The starting design was a 70-residue minibinder modelled against a GH25 family lysozyme from Megasphaera vaginalis. All structures and binding effects described here were predicted by computation, and none was measured.

Target sequence: GAIDAGIKVGVYHFFGATNPGDARLEAEQFISLYKSLVTEGITDDVGIWLDVEGEPGQVLTGVDMQTLTDSVSAFIVKCNEAGINIGIYANYDWLENHIDVSQLADYVCFWLSELDDKPCWKYEHPEKNVSLWQYSFSGNVGGIDVDLDVMF

Starting design: MSEEELERRVEELAPKAEEIGRRLQELFERLGMGDYVVDVSLTVIIDPDTGQPKPVIIIKVRRRRRRRRR

Modelled complex:
């Protein structure tokens, strides 16, 4: 493999599908890409994450909640059928107001992005599995910019 | 891990992360998956039970922009 032993790795896929049909096609492509990562020796030590986000004017921002929820669910289910468990990375606003998380399969884990002194979304949704909390984009270690996260 | 050890680990990982990104991008292009871009970043994840930080490489995959291909 290409990855040195002892290096911890996580994998993100930036979600771009605006309907369930496109989401399944995007999942097929991601499954192929992921198999290539595995062949290259990349592990998913901190998980595999569907990055669901959008700024004003970006493609997902205009998708209504039910359609986005159906699309995200379709992607996750397609991956699960291929033996790949993918969670959701998203910020507080998107988890509350853009995805109806109550419709997602119970096995879905969350990597919460909430730039605050506590993971409020986790405490407000104790029935959900929040595995990671990104609390800063502005870490600096030895002059190198890093994100800062907590694992639960 | 001491703060000094964390700095050393992150300094060692940064160039490895860049090299991993380049190698994966080349692989995807070779396999006909050049529509996708690989980007790589670093995060430090803190275990809340032990307080121990660990550096992690994050591999990000996204669709390439479709305009201005020429």
């Amino acid at each position: 493999g290409a990855i040195d032993a002892g290096i911890k790795v996580g994998v993100y896929h930036f979600f771009g599908a605006t309907n369930p049909g496109d989401a399944r096609l995007e999942a097929e492509q991601f499954i192929s890409l992921y198999k290539s990562l595995v062949t290259e020796g990349i592990t998913d030590d901190v998980g595999i994450w569907l990055d669901v986000e959008g700024e004003p004017g970006q493609v997902l921002t205009g998708v209504d909640m039910q359609t986005l929820t159906d699309s995200v669910s379709a992607f996750i289910v397609k991956c699960n059928e291929a033996g790949i468990n993918i969670g959701i990375y998203a910020n507080y606003d998107w988890l509350e107001n853009h995805i109806d998380v109550s419709q997602l399969a119970d096995y879905v884990c969350f990597w919460l992005s909430e730039l605050d002194d506590k993971p409020c979304w986790k405490y407000e949704h104790p029935e959900k599995n929040v595995s990671l909390w990104q609390y800063s984009f502005s870490g600096n270690v030895g002059g190198i910019d890093v994100d800062l996260d907590v694992m639960f | 891990m001491s703060e000094e050890e964390l700095e050393r680990r992150v300094e060692e990982l940064a160039p490895k992360a860049e090299e991993i990104g380049r190698r994966l991008q080349e692989l995807f292009e070779r396999l006909g998956m050049g529509d996708y871009v690989v980007d790589v970043s670093l995060t430090v994840i803190i275990d809340p039970d032990t307080g121990q930080p660990k550096p992690v490489i994050i591999i990000k995959v996204r669709r390439r922009r479709r305009r201005r291909r020429r």

The binder lay against the target with a helix and two strands, followed by an arginine-rich tail. Its first strand formed backbone hydrogen bonds with target Asp147, Asp149 and Met151, and its second with target Lys8, Gly10, Tyr12 and Phe14. The helix covered target Val141 and Ile144 near one end, and target Leu33, Leu37 and Ile42 near the other.

Each step applied mutations to the template, the best design up to that point, and was compared with it. Residues belong to the binder unless marked as the target's.

## Step 1

Predicted affinity following lysine 54 to glutamate and valine 61 to isoleucine turned out higher, and this variant became the template. On the second strand, Lys54 had made no stable contact, whereas Glu54 rested against target Lys8, plausibly a better match of charges. Ile61 kept the backbone bonds to target Tyr12 and Phe14 but lost valine's contact with target Leu33. Neither mutation was tested alone.

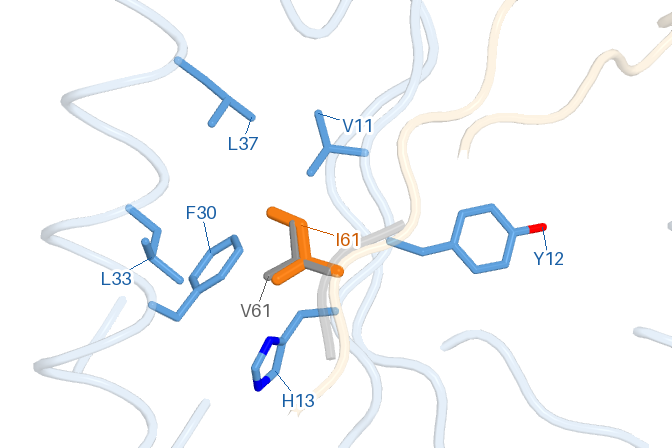
Valine 61 to isoleucine near target Tyr12, Phe30, Leu33 and Leu37, with the old side chain gray, the new one orange and target residues blue. Throughout, dashed lines are the polar contacts of just the one model drawn; the discussion ignores those that don't recur across predictions.

## Step 2

With glutamate 7 to isoleucine, isoleucine 45 to valine, isoleucine 57 to leucine and isoleucine 61 to valine present, the binder's predicted hold stayed about the same. The shorter Val45 kept target Met151 but lost target Val46, Leu132 and Asp149. Val61 reached target His13, Phe30 and Leu33, and Glu54 formed a salt bridge with target Lys8, so gains may have offset losses. The template was retained.

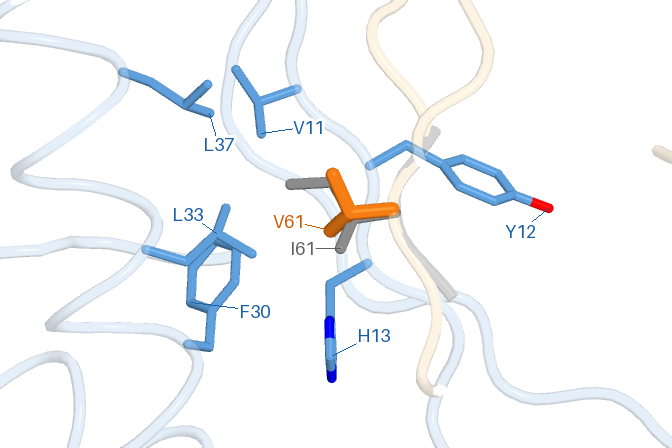
Isoleucine 61 to valine, with target His13, Phe30 and Leu33.

## Step 3

Combining glutamate 7 to tyrosine, isoleucine 20 to arginine, isoleucine 45 to valine and aspartate 47 to leucine did essentially nothing to computed binding, and the template stood. On the helix, Tyr7 kept target Val141 and Gly142, while Arg20 added target Ile42. Val45 again touched only target Met151, which position 47 merely grazed with either side chain.

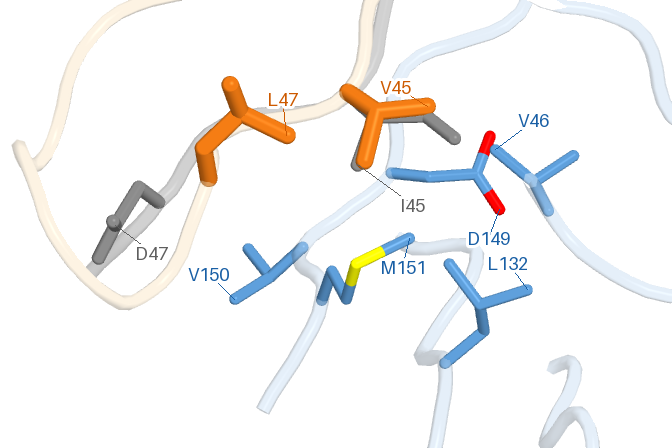
Isoleucine 45 to valine and aspartate 47 to leucine, with target Val46, Leu132 and Met151.

## Step 4

The binding prediction for leucine 27 to glutamate, aspartate 47 to glutamate, isoleucine 57 to valine and isoleucine 61 to arginine was a large loss, and the variant was discarded. Leu27 had packed against target Ser36 and Glu40; Glu27 hydrogen-bonded to the serine but brought like charges together. Arg61 kept its backbone bonds while placing a charge against target His13 and Leu33, and Tyr36 lost target Gln29 and Leu33.

Positions 47 and 57 kept their contacts. Repulsion at 27 and a charge in greasy surroundings at 61 were therefore the likelier causes, though neither was isolated.

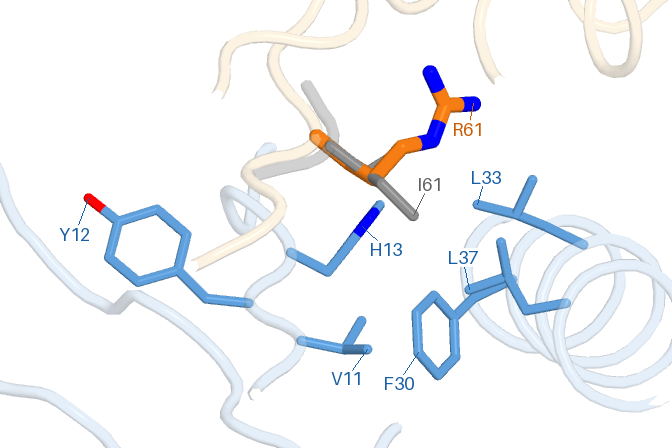
Isoleucine 61 to arginine, with target His13, Phe30 and Leu33.

## Step 5

When isoleucine 46 to valine, isoleucine 57 to valine, isoleucine 58 to threonine and isoleucine 59 to valine went ahead, the template was roughly matched in predicted binding and remained in place. Thr58 exchanged target Gly10 and Trp111 for target Tyr12, and Val59 lost target Ile42. The backbone bonds of both strands survived, which may explain why smaller side chains were tolerated.

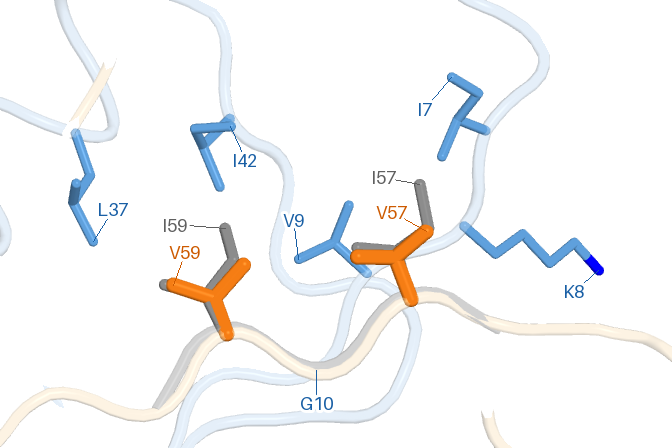
Isoleucine 59 to valine and isoleucine 57 to valine, with target Ile7, Val9 and Ile42.

## Step 6

Introduced together, isoleucine 59 to leucine and arginine 69 to valine had no clear effect on modelled binding, and neither was kept. Leu59, equally large and hydrophobic, reproduced isoleucine's packing against target Val9 and Ile42. Tail position 69 had no lasting contact before or after.

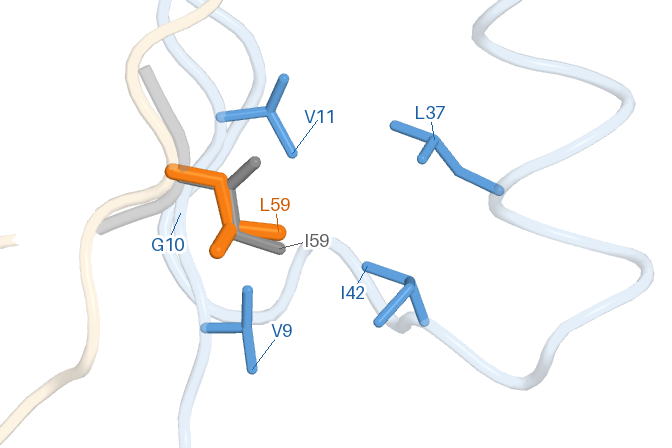
Isoleucine 59 to leucine, with target Val9, Leu37 and Ile42.

## Step 7

Predicted affinity after isoleucine 59 to leucine and arginine 66 to glutamine was essentially unchanged, as was the template. Leu59 again preserved its contacts. Unlike the arginine it replaced, Gln66 settled against target Phe14, as did Arg68, and Arg67 made a backbone bond to target Gln58. These tail contacts brought no evident benefit.

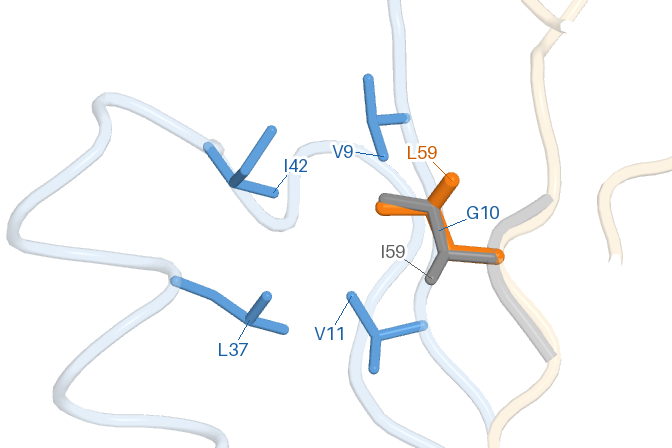
Isoleucine 59 to leucine, with target Val9, Gly10 and Ile42.

## Step 8

With isoleucine 46 to serine and isoleucine 59 to tyrosine in place, the computed hold on the target remained similar, and the template was kept. Ser46 retained the bonds to target Asp149 and Met151, which use the backbone rather than the side chain. Tyr59 still lay against target Val9 and Ile42, suggesting room for a ring there.

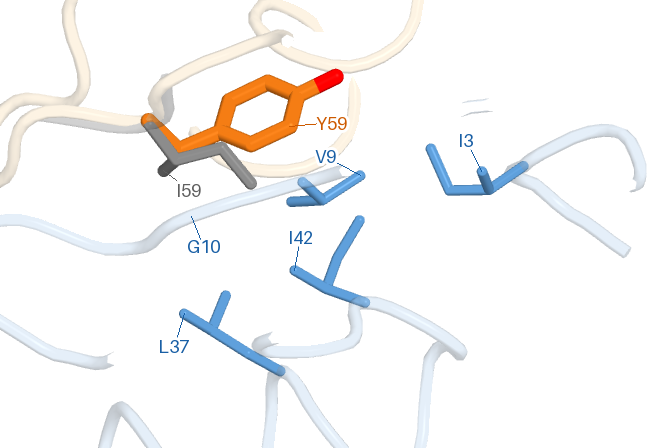
Isoleucine 59 to tyrosine, with target Ile3, Val9 and Ile42.

## Step 9

The variant carrying threonine 43 to alanine, isoleucine 57 to valine, isoleucine 59 to leucine and lysine 60 to threonine improved predicted binding and became the template. All four positions kept their partners, including target Asp147 for Ala43 and target Tyr12 for Thr60. Elsewhere, Ile61 gained target Phe30 and Leu37, Lys16 traded its salt bridge with target Asp4 for contact with target Ile7, and Val56 lost target Val9.

Closer hydrophobic packing around Ile61 may have helped, as may threonine's preference for strands. Val57 and Leu59 had each appeared earlier without a gain, but no single mutation could be credited.

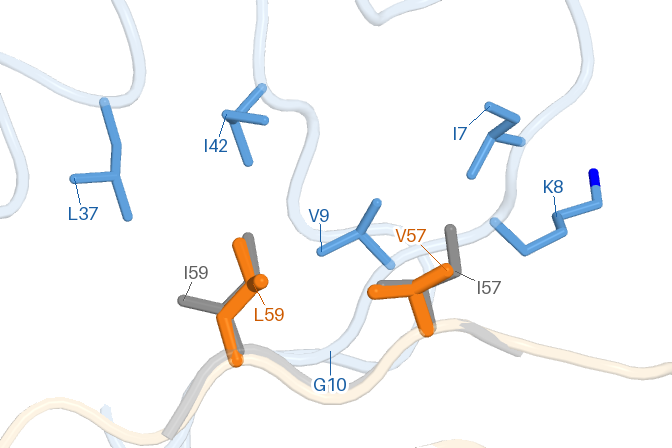
Isoleucine 59 to leucine and isoleucine 57 to valine, with target Ile7, Val9 and Ile42.

## Step 10

The prediction for leucine 24 to isoleucine and tyrosine 36 to tryptophan was no real change in binding, so the template stayed. On the first strand, the larger Trp36 added target His13 and Glu26 to tyrosine's partners, target Gln29 and Leu33. However, Ile24 lost target Glu40, and Ile61 lost target Leu37.

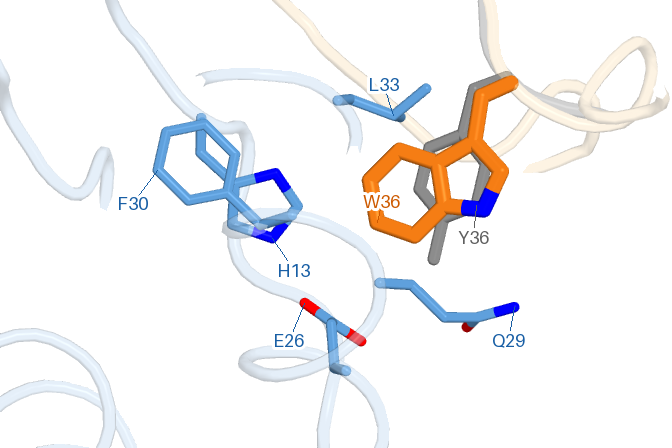
Tyrosine 36 to tryptophan, with target His13, Glu26, Gln29 and Leu33.

## Step 11

Once glutamate 7 to alanine, proline 48 to alanine, arginine 68 to tyrosine and arginine 69 to valine were made, the variant about equalled the template in modelled binding and did not replace it. Ala7 only brushed target Val141 and Gly142, while Ala48 gained a backbone bond to target Met151. Tyr68 lost a salt bridge to target Asp51, and Val69 a backbone bond to target Glu53. Arg70 bridged to that glutamate instead, suggesting an adaptable tail.

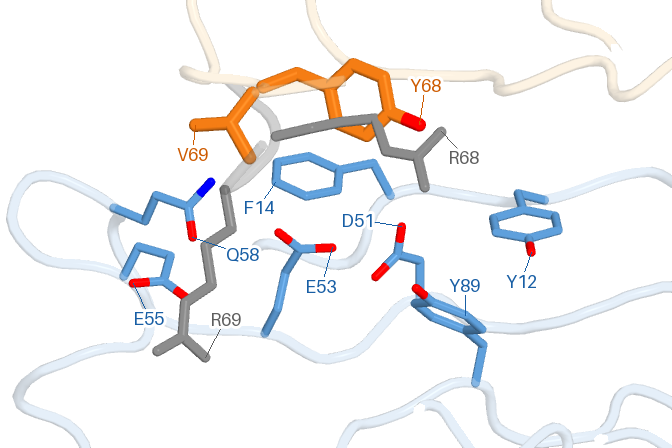
Arginine 68 to tyrosine and arginine 69 to valine, with target Phe14, Asp51 and Glu53.

## Step 12

In this binder, glutamate 7 to alanine and isoleucine 46 to threonine had little effect on predicted binding and were not adopted. Ala7 again fell mostly short of target Val141 and Gly142. Thr46 lost target Val150 but kept its backbone bonds. Neither original side chain appeared essential.

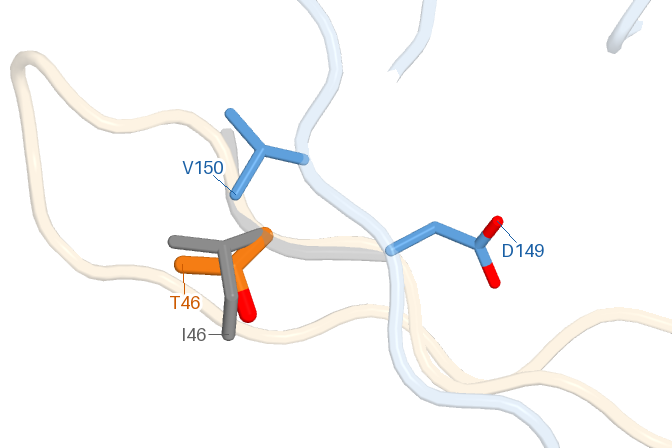
Isoleucine 46 to threonine, with target Asp149 and Val150.

## Step 13

Computed affinity following glutamate 11 to arginine and tyrosine 36 to tryptophan came out about level, leaving the template in place. On the helix, Arg11 gave up target Ile144 and hydrogen-bonded to the backbone of target Gly142, apparently an even exchange. Trp36 again extended to target His13 and Glu26.

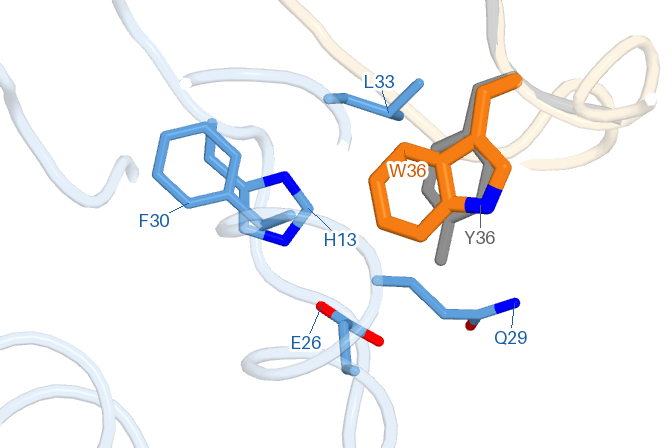
Tyrosine 36 to tryptophan, with target His13, Glu26 and Leu33.

## Step 14

With tyrosine 36 to tryptophan, isoleucine 46 to threonine, arginine 67 to proline and arginine 69 to valine present, the predicted grip held, and the template was retained. Trp36 added target His13, and Thr46 lost target Val150. Pro67 and Val69 no longer held target Gln58, Glu53 or Glu55, implying that these tail contacts contributed little.

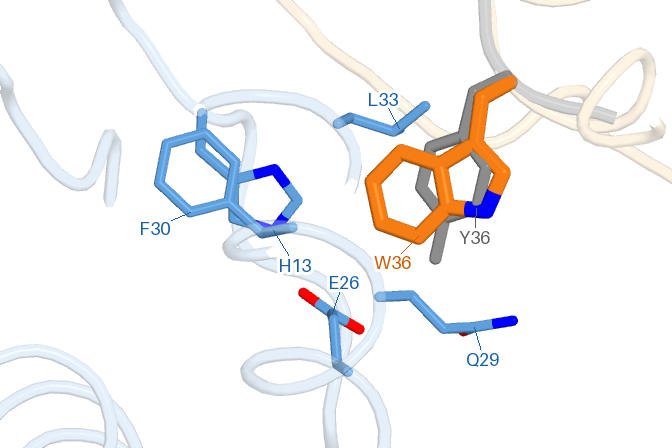
Tyrosine 36 to tryptophan, with target His13, Gln29 and Leu33.

## Step 15

Pairing tyrosine 36 to tryptophan with isoleucine 46 to threonine did almost nothing to modelled binding, and the template stood. Trp36 gained target His13 and Glu26, while Thr46 lost target Val150. Since Thr46 had also been neutral without tryptophan, it was unlikely to be masking a substantial gain.

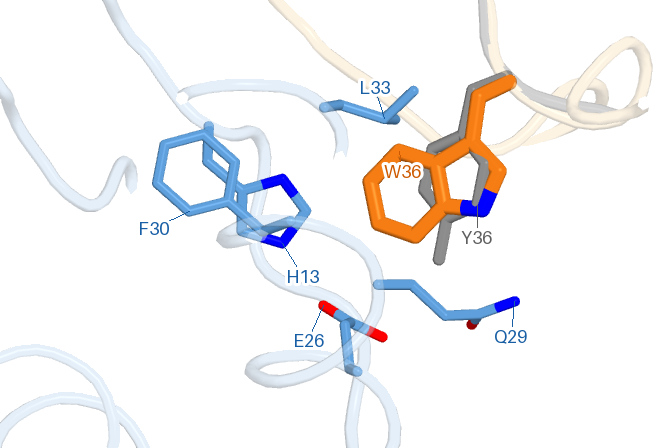
Tyrosine 36 to tryptophan, with target His13, Glu26 and Phe30.

## Step 16

The binding prediction for glutamate 11 to arginine, valine 57 to isoleucine, threonine 60 to valine and arginine 66 to leucine was no appreciable change, and none was kept. Arg11 shifted from target Ile144 to Gly142, and Leu66 lost a salt bridge to target Glu26. Ile57 and Val60 kept target Ile7 and Tyr12, respectively, suggesting that similar branched side chains were interchangeable there.

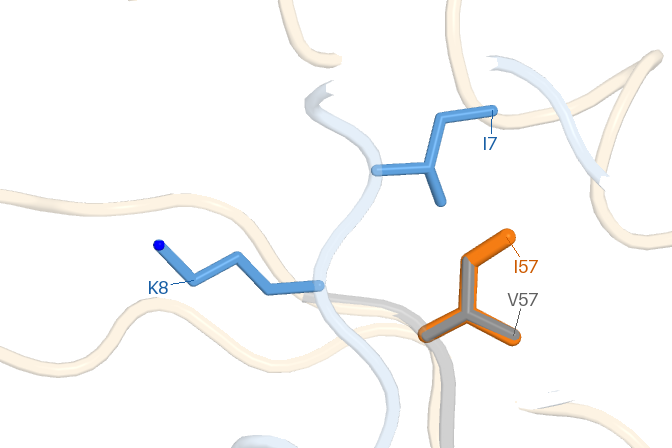
Valine 57 to isoleucine, with target Ile7 and Lys8.

## Step 17

When leucine 6 to methionine, isoleucine 46 to tyrosine, valine 57 to phenylalanine and isoleucine 61 to methionine went ahead, the template was predicted to be the better binder and was retained. Met6 and Met61 kept their partners, Tyr46 lost target Val150, and Phe57 added target Ile3. Elsewhere, Glu11, Lys16 and Leu24 lost target Ile144, Ile7 and Glu40, respectively. Bulky rings on the strands may have displaced the helix, but the contacts did not identify one cause.

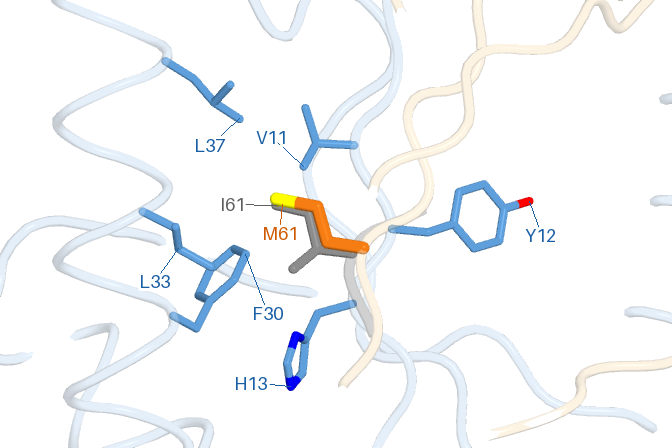
Isoleucine 61 to methionine, with target Phe30, Leu33 and Leu37.

## Step 18

Introducing tyrosine 36 to tryptophan and arginine 66 to glutamine left predicted binding much as it was, and the template was kept. Trp36 again reached target His13 and Glu26, while Ile61 lost target Leu37. Gln66 gave up arginine's bonds to target Gly16 and Glu26 for one to the backbone of target Phe15.

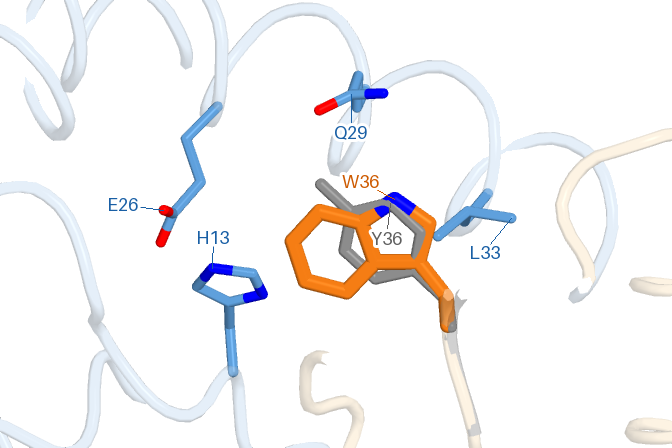
Tyrosine 36 to tryptophan, with target His13, Glu26 and Gln29.

## Final design and target preferences

The best design came from step 9 and differed from the start at Ala43, Glu54, Val57, Leu59, Thr60 and Ile61. It was predicted to bind better than the starting design, with a confidently modelled interface.

Final design: MSEEELERRVEELAPKAEEIGRRLQELFERLGMGDYVVDVSLAVIIDPDTGQPEPVVILTIRRRRRRRRR

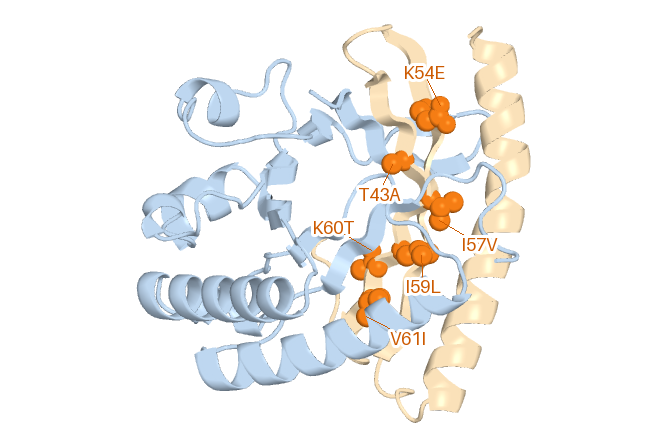
The final complex, with the target pale blue, the binder pale orange and side chains that differ from the start as orange spheres.

The predictions favored a binder anchored by backbone pairing: positions 42, 44 and 46 with target Asp147, Asp149 and Met151, and positions 57, 59 and 61 with target Lys8, Gly10, Tyr12 and Phe14. Moderate aliphatic side chains suited position 57 against target Ile7 and position 61 near target Phe30 and Leu37. Position 59 accepted valine through tyrosine against target Val9. Leu24, Leu27 and Phe28 covered the target helix bearing Leu33 and Leu37. Glutamate at 54 near target Lys8, alanine at 43 and threonine at 60 accompanied the predicted gains, without individual proof.

Positions 7 and 11 and the tail were permissive, and tryptophan at 36 added contact without predicted benefit. The predictions argued most strongly against combining an acid at 27, beside target Glu40, with arginine at 61. They also disfavored rings at 46 and 57 together with methionines at 6 and 61.